# Interface mutations in a minibinder against nucleoside 2-deoxyribosyltransferase

The target was nucleoside 2-deoxyribosyltransferase, with the sequence: MKPTVYLAGPITGTSYDECADWRDQVKMWLAPSIVAYSPLRSKQYLRNETNVKDAYDEFVLSTQRGIYTRDLYDCRTKDLIFVNFLGAQKVSIGTVMEIAWAAAFNKLIVLVMEKEGNIHEHSMLREACPLRAETLEDGLFITKALLLP

The starting design was a minibinder of 66 residues: NLIKEFIEYLKENSPELKDLEYDPKLSDFALMYELGRKIRKVGKKDEEAYERLRKKYKEYVELLNQ

Computed backbone of the complex, before any changes:
């Protein structure tokens, strides 16, 4: 069984490209040995959004309930939660909730965030996420070191 | 250099990408990240081109991870 990773990070208020590009890159660089799961999977209907909204009631996976349900399921069932806060301009409550879920479920968490100055810096996140990196590349190194022989 | 080779492929296979340059100060990961972003922008107007360029992108990522 290949190890699995959930790709957490801000989506609402960003463009689709901003939140998808790094997830696509990380997914491809972890493949084939590690299987990454994006919260944007099966949501190609968002691909042209320049400002992703909280919900899209016309799509079952993008209703508020649909988003909550699958994001929680992913945090419960994947081996590692890979969190990218780089460049965040606003606090992502959804991502912070996913960190809290991952910590409560005893998951591995890799946090990618600037060394200082990120709007998410908080003592609770420091306690929940002791495995930190300052670049996606270093976050990938830590992830591979945790999950592969 | 695999990434130089990939950049030349992109320049020859997409008019929107003809002015790409190899930046030797960036890591392989950083260079490929920027190329992936540019491929996505091309793909917004041309799905056939996206599928072709993304398949090639995946091939080069696999080579770089050997």
């Amino acid at each position: 069984m290949k190890p699995t990773v959930y790709l957490a990070g801000p989506i609402t208020g960003t463009s689709y490209d901003e939140c998808a590009d790094w997830r696509d890159q990380v997914k491809m660089w972890l493949a084939p040995s590690i299987v990454a799961y994006s919260p944007l999977r099966s949501k190609q209907y968002l691909r042209n959004e320049t400002n992703v909204k909280d919900a899209y009631d016309e799509f079952v996976l993008s209703t508020q309930r649909g988003i909550y349900t699958r994001d929680l399921y992913d945090c419960r069932t994947k081996d590692l939660i890979f969190v990218n806060f780089l460049g965040a301009q606003k606090v992502s409550i959804g991502t912070v909730m996913e960190i809290a879920w991952a910590a409560a479920f005893n998951k591995l968490i890799v946090l990618v965030m600037e060394k200082e100055g990120n709007i998410h810096e908080h003592s609770m996140l420091r306690e929940a996420c002791p495995l930190r990196a300052e670049t996606l590349e270093d976050g990938l190194f830590i992830t591979k070191a945790l999950l592969l022989p | 250099n695999l990434i130089k080779e990939f950049i030349e492929y992109l320049k020859e296979n997409s008019p929107e990408l003809k002015d790409l340059e190899y930046d030797p100060k960036l890591s392989d990961f950083a260079l490929m990240y920027e190329l992936g972003r540019k491929i996505r922008k091309v793909g917004k107007k041309d799905e056939e081109a996206y599928e072709r360029l993304r398949k090639k992108y995946k091939e080069y990522v696999e080579l770089l991870n050997q």

All structures and binding effects described here were computed, and would need to be confirmed by experiment.

## The polar margins and the surface around target Trp29

The first round combined the binder mutations Ser27Thr and Lys44Glu. Ser27, in a loop, had hydrogen-bonded to target Glu137, while Lys44, on helix 2, had formed a salt bridge with target Asp17 and a hydrogen bond to the backbone of target Arg47. Computed binding went down sharply, and the binder could no longer be placed reliably. Repulsion between the new glutamate and target Asp17 was a plausible cause, although the threonine may have contributed.

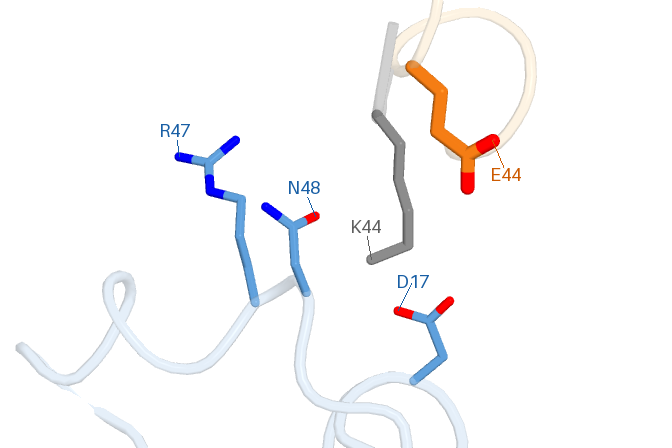
Lys44Glu beside target Asp17, Arg47 and Asn48, with the old side chain gray, the new one orange and target residues blue. In every panel, a dashed line is a polar contact in that particular model; the text counts only contacts that most of the models share.

Round 2 returned to the starting design with Ser27Phe and Arg40Tyr, replacing the partner of target Glu137 and a helix 2 arginine that bridged to target Asp21 and Asp24. The pair was predicted to be severely damaging. No dependable model of the complex emerged, perhaps because bulky, uncharged rings were poor partners for these carboxylates.

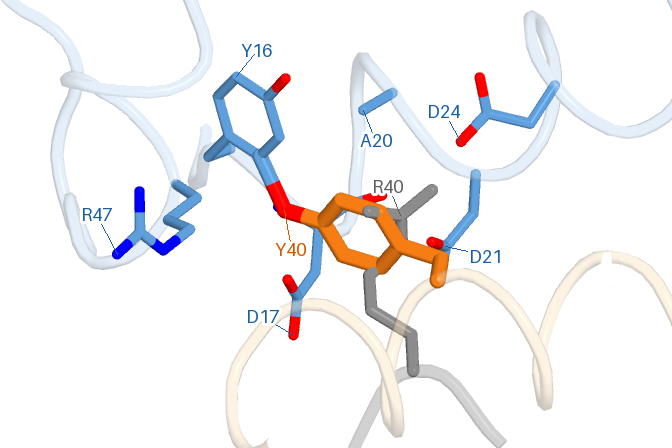
Arg40Tyr among target Asp17, Asp21, Asp24 and Arg47.

In round 3, Met32Tyr altered a helix 2 residue resting on target Trp29, and Arg54Lys a helix 3 residue resting on target Met28. Computed binding went down. The tyrosine still met Trp29, but the lysine found no lasting partner, and binder Asn65 and Lys44 lost contact with target Trp29 and Arg47, respectively. Accommodating the ring may have shifted the binder.

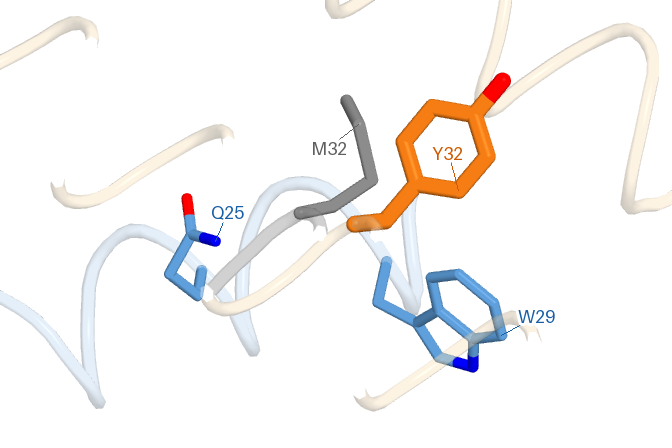
Met32Tyr next to target Gln25 and Trp29.

Round 4 introduced Glu62Gln and Asn65Gln near the end of helix 3, where the glutamate had made no stable contact and the asparagine had lain against target Trp29. The change was predicted to be advantageous, and this variant became the working design. Binder Gln65 kept the packing and added hydrogen bonds to target Lys144 and the Trp29 backbone, whereas Gln62 only grazed target Pro32. The longer reach of Gln65 offered one explanation, but the removal of a negative charge at position 62 could also have mattered.

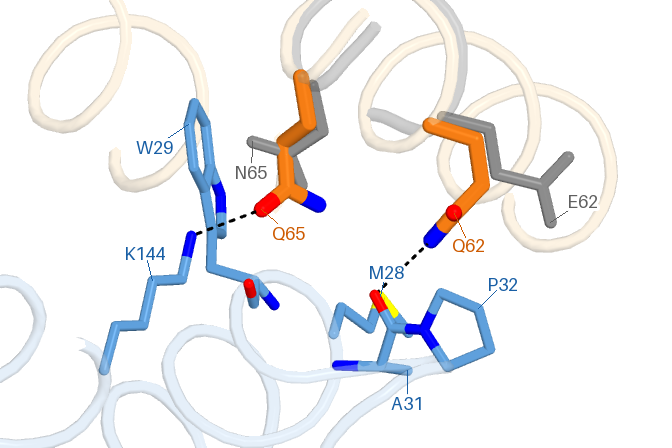
Asn65Gln and Glu62Gln near target Trp29, Pro32 and Lys144.

## Helix 2 and its neighbours along the target helix

Phe29Tyr and Lys44Arg followed in round 5. Binder Phe29, on helix 2, had nestled among target Gln25, Trp29, Leu136, Glu137 and Leu140, and Lys44 had engaged target Asp17 and Arg47. The mutations were predicted to be damaging. The arginine preserved both interactions and also reached target Asn48, but the tyrosine lost its packing and backbone hydrogen bond with target Gln25. A hydroxyl may have been awkward in this largely nonpolar pocket, though binder Arg40 also parted from target Asp17.

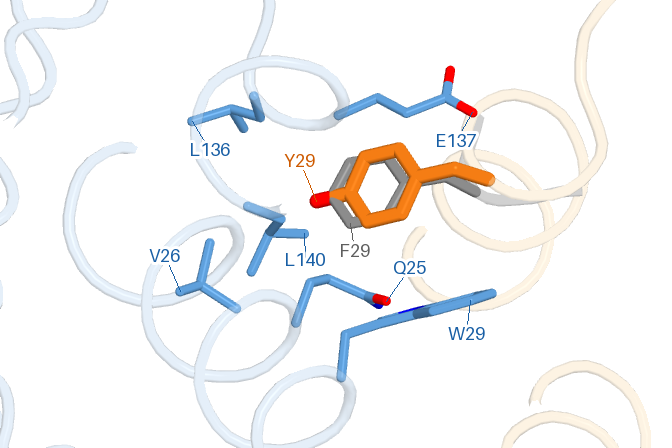
Phe29Tyr among target Gln25, Trp29, Leu136, Glu137 and Leu140.

Round 6 made Gly36Gln and Arg37Lys in helix 2. The glycine had no regular partner, and the arginine had leaned on target Asp21. Computed binding went up, and both mutations joined the working design. The lysine stayed against Asp21, the glutamine hydrogen-bonded to that residue's backbone, and binder Tyr33 gained a bond to the backbone of target Trp22. Replacing glycine may have filled a gap and steadied the helix, but its effect was not separated from that of the lysine.

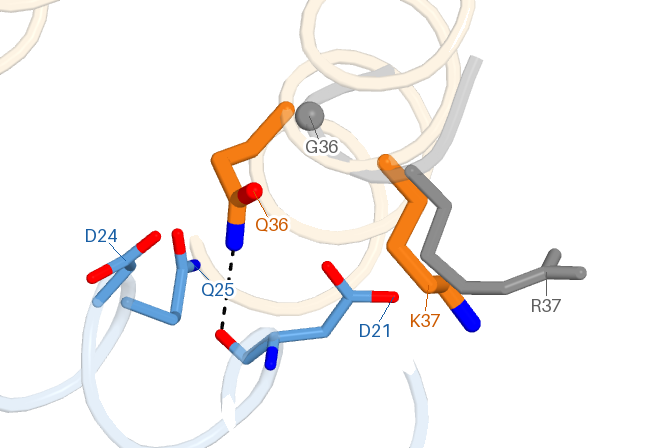
Gly36Gln and Arg37Lys facing target Asp21, Asp24 and Gln25.

Round 7 paired Tyr33His with Gln62Trp. The tyrosine had covered target Asp21, Trp22 and Gln25, while the glutamine had only skimmed target Pro32. Together they were predicted to be damaging. The histidine retained contact with Trp22 and Gln25 but lost Asp21 and the bond to the Trp22 backbone, and the tryptophan made no consistent contact. The smaller ring may have covered this surface less well, with nothing gained in return at position 62.

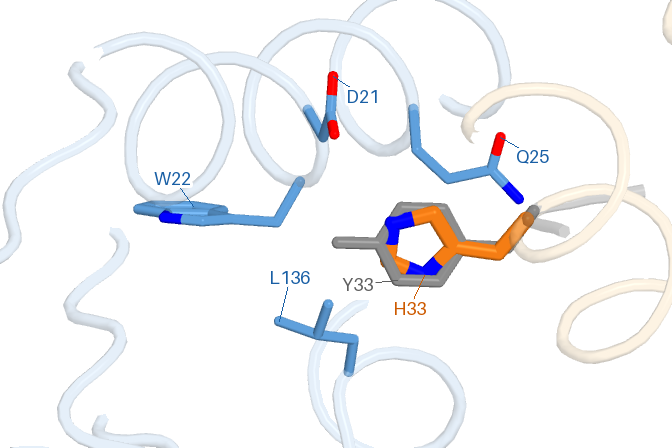
Tyr33His beside target Asp21, Trp22, Gln25 and Leu136.

In round 8, Tyr33Arg replaced the same ring, and Arg40Lys changed the residue bridging target Asp21 and Asp24. Computed binding went down steeply. Binder Arg33 still lay on target Trp22 and Gln25, while Lys40 paired with target Asp17 and Asp21. Binder Gln36, Lys37 and Lys44 each lost an interaction, suggesting a disturbance along helix 2 that could not be assigned to either mutation alone.

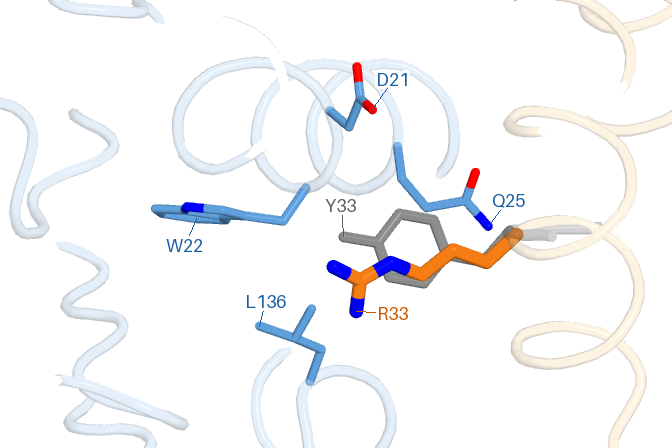
Tyr33Arg with target Asp21, Trp22, Gln25 and Leu136.

Round 9 tested Gln36Ile with the reversion Gln65Asn. Gln36 had bonded to the backbone of target Asp21, and Gln65 had contacted target Trp29 and Lys144. This combination was predicted to be damaging. The isoleucine merely brushed target Gln25, the asparagine held Trp29 but no longer reached Lys144, and binder Tyr33 lost its bond to target Trp22. Giving up these polar contacts with little new packing may have accounted for the decline.

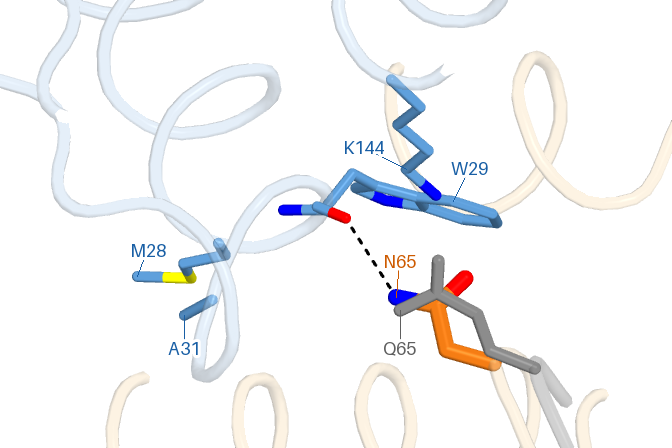
Gln65Asn near target Met28, Trp29 and Lys144.

## The nonpolar patch at target Met28 and Trp29

Round 10 placed Tyr57Met and Leu64Ile in helix 3. The tyrosine had rested on target Met28 and hydrogen-bonded to target Gln25 and Trp29, and the leucine had lain against Trp29. Computed binding went up markedly, and both mutations were carried forward. The new residues kept the nonpolar contacts, while binder Gln36 settled against target Asp21 and Gln25, and Arg40 against Asp21. Several hydrogen bonds disappeared, including those of the replaced tyrosine. A flexible methionine may have allowed a closer fit than a ring did, although the isoleucine could have shared the credit.

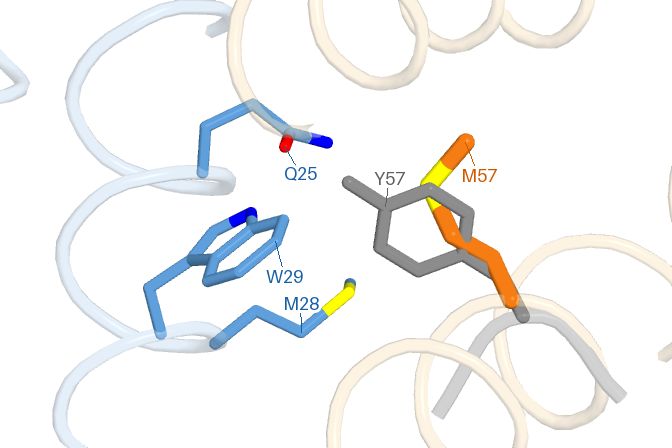
Tyr57Met beside target Gln25, Met28 and Trp29.

In round 11, Met32Asp and Val61Ala changed two residues that touched target Trp29, with the helix 3 valine also touching target Met28. The result was predicted to be highly damaging. Although the aspartate hydrogen-bonded to target Gln25 and Trp29, the alanine lost the valine's contacts. The new bonds probably could not repay both the partial burial of a charge and the loss of nonpolar packing.

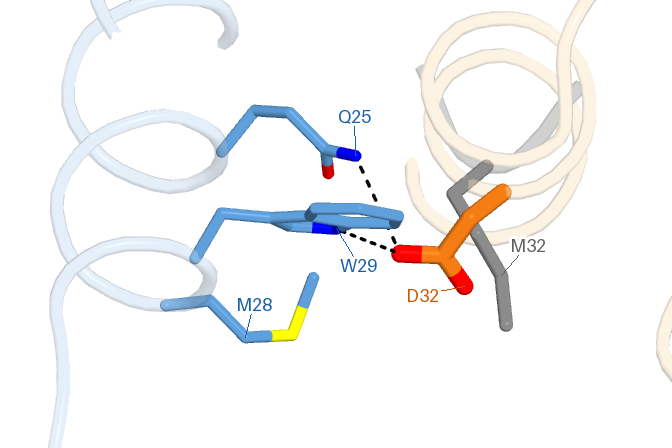
Met32Asp facing target Gln25, Met28 and Trp29.

Round 12 brought Lys37His, at a position now scarcely in reach of target Asp21, and Met57His, over target Met28. Computed binding went down by a wide margin. Binder His37 bonded to Asp21 and His57 still met Met28, but binder Lys44, Tyr50 and Gln65 lost hydrogen bonds to target Arg47, Asp24 and Trp29, respectively. A rigid, polar ring at position 57 may have suited this patch less well than methionine.

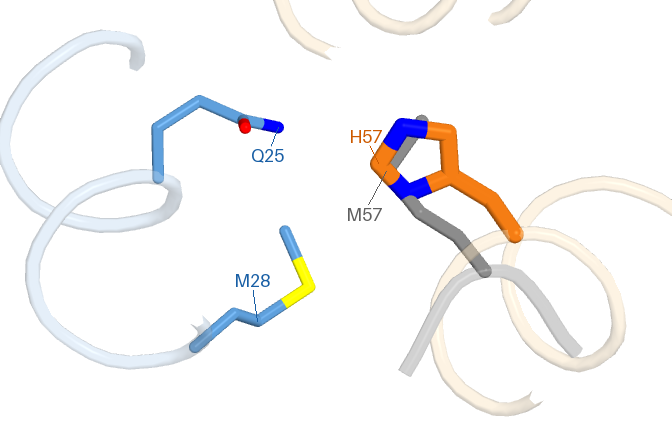
Met57His next to target Gln25 and Met28.

## The aspartate cluster and the central pocket

Round 13 combined Arg40Ser with Tyr50Phe. The arginine had touched target Asp17 and formed salt bridges with Asp21 and Asp24, while the tyrosine, on helix 3, had hydrogen-bonded to Asp24. The pair was predicted to be tolerated, leaving the working design as it was. The serine bonded to target Asp21, the phenylalanine had no stable partner, and binder Tyr33 and Arg54 gained packing on target Leu136 and Met28, respectively. Either the lost polar interactions were worth little, or the new contacts offset them.

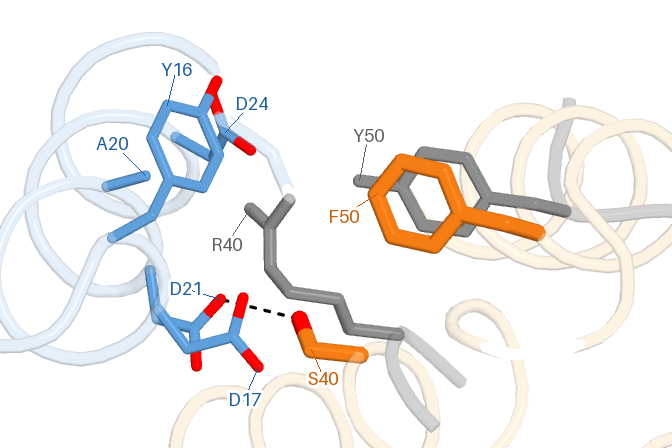
Arg40Ser and Tyr50Phe near target Asp17, Asp21 and Asp24.

In round 14, Phe29Asn replaced the ring in the pocket lined by target Trp29, Leu136 and Leu140, and Gln36Tyr replaced the side chain lying on target Asp21 and Gln25. Computed binding went down drastically, and the bound arrangement became uncertain. A small amide was probably unable to fill the hydrophobic pocket, though crowding by the tyrosine was also possible.

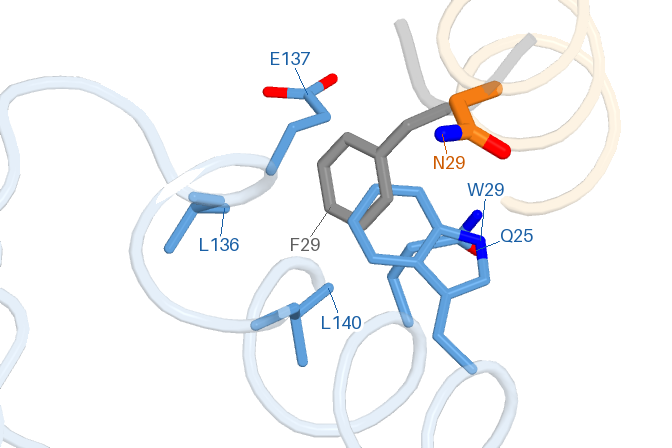
Phe29Asn among target Gln25, Trp29, Leu136, Glu137 and Leu140.

Lys58Arg and Val61Phe were examined in round 15. Both helix 3 residues had contacted target Met28, and the valine also Trp29. The substitutions were predicted to be strongly damaging. The arginine remained on Met28 and the phenylalanine extended its contacts to target Gln25, but binder Met32 came away from target Trp29 and Gln36 lost its packing on Gln25. The large ring may have wedged its neighbours off the surface.

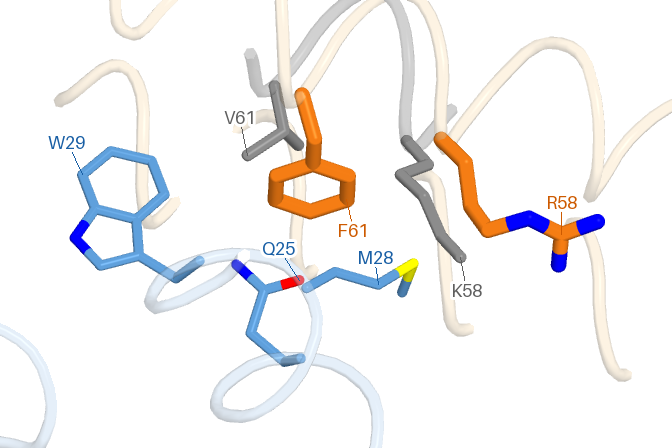
Val61Phe and Lys58Arg beside target Gln25, Met28 and Trp29.

Round 16 revisited Tyr33Arg, now with Gln36Gly. Both outgoing residues had lain on target Asp21 and Gln25, and the tyrosine also on Trp22. Computed binding was essentially unchanged, and neither mutation was kept. The arginine gave up Trp22 but formed a salt bridge with Asp21, while the glycine made only glancing contact. That bridge had been absent in round 8, so removing the glutamine may have made room for it, although the two variants also differed elsewhere.

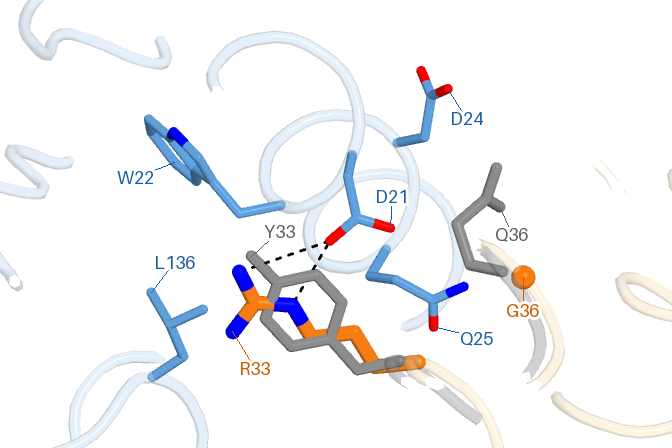
Tyr33Arg and Gln36Gly facing target Asp21, Trp22 and Gln25.

Round 17 made Lys37Val and Arg54Tyr, at positions only loosely in touch with target Asp21 and Met28, respectively. The two were predicted to be tolerated and were not retained. The valine remained peripheral, and the tyrosine settled on target Asp24 and Met28, while binder Tyr50 lost its bond to Asp24. The gain and the loss may have cancelled.

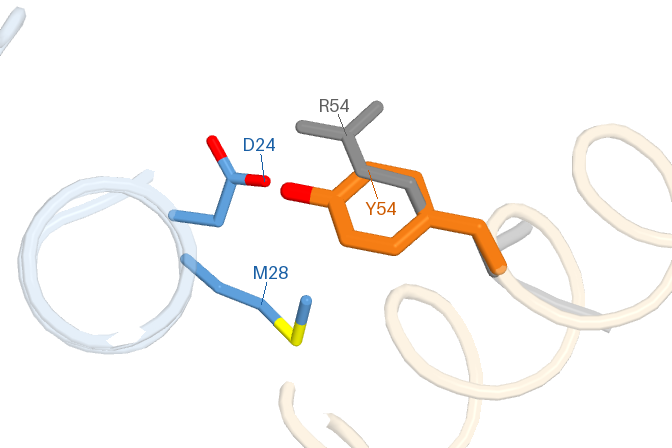
Arg54Tyr next to target Asp24 and Met28.

Round 18 joined Arg40Ser to Gln65Ile, replacing the arginine at the aspartate cluster and the glutamine bonded to target Trp29 and Lys144. Computed binding stayed about level, and the working design stood. The serine again bonded to target Asp21, and the isoleucine kept only the packing on Trp29. New hydrogen bonds from binder Gln62 to the backbones of target Met28 and Ala31 may have compensated.

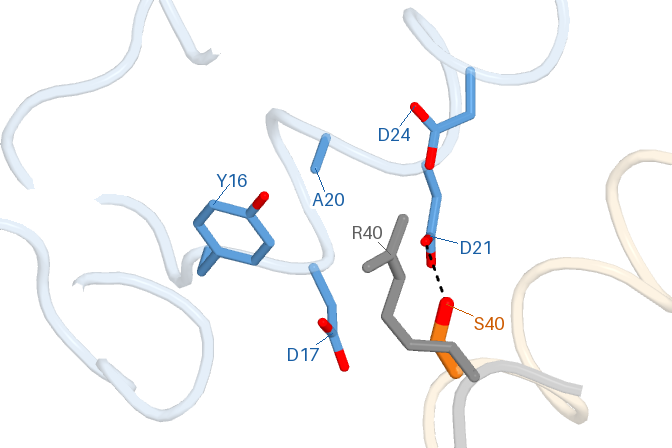
Arg40Ser among target Asp17, Asp21 and Asp24.

## The interface as a whole

The best design arose in round 10 and carried Gly36Gln, Arg37Lys, Tyr57Met, Glu62Gln, Leu64Ile and Asn65Gln. Its predicted binding was far better than that of the starting design, and its interface was modelled with confidence. Its sequence was: NLIKEFIEYLKENSPELKDLEYDPKLSDFALMYELQKKIRKVGKKDEEAYERLRKKMKEYVQLIQQ

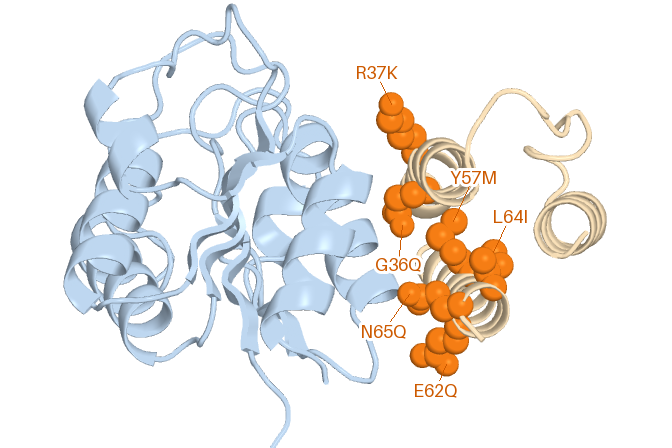
The final complex, with the target pale blue, the binder pale orange and side chains that differ from the start as orange spheres.

Because mutations came in pairs, preferences at single positions remained inferences. The predictions favored a closely fitted hydrophobic centre, with binder Phe29 in the pocket formed by target Trp29, Leu136 and Leu140, and binder Met32, Met57, Val61 and Ile64 covering target Met28 and Trp29. Around it, they favored binder Tyr33 and Gln36 against target Asp21 and Gln25, Lys44 opposite target Asp17, and Ser27 beside target Glu137. Binder Gln65 suited target Trp29 and Lys144, although positions 37, 40, 50, 54 and 65 each accepted an alternative, as did 33 and 36 when changed together to arginine and glycine.

The predictions disfavored variants with a more polar residue at binder position 29, an aspartate or tyrosine at 32, a polar ring at 57, or a side chain smaller or much larger than valine at 61. They also disfavored those that faced the target's carboxylates with an acid at 44 or with aromatic rings at 27 and 40. Overall, computed binding appeared to reward well-sized nonpolar packing more reliably than additional hydrogen bonds.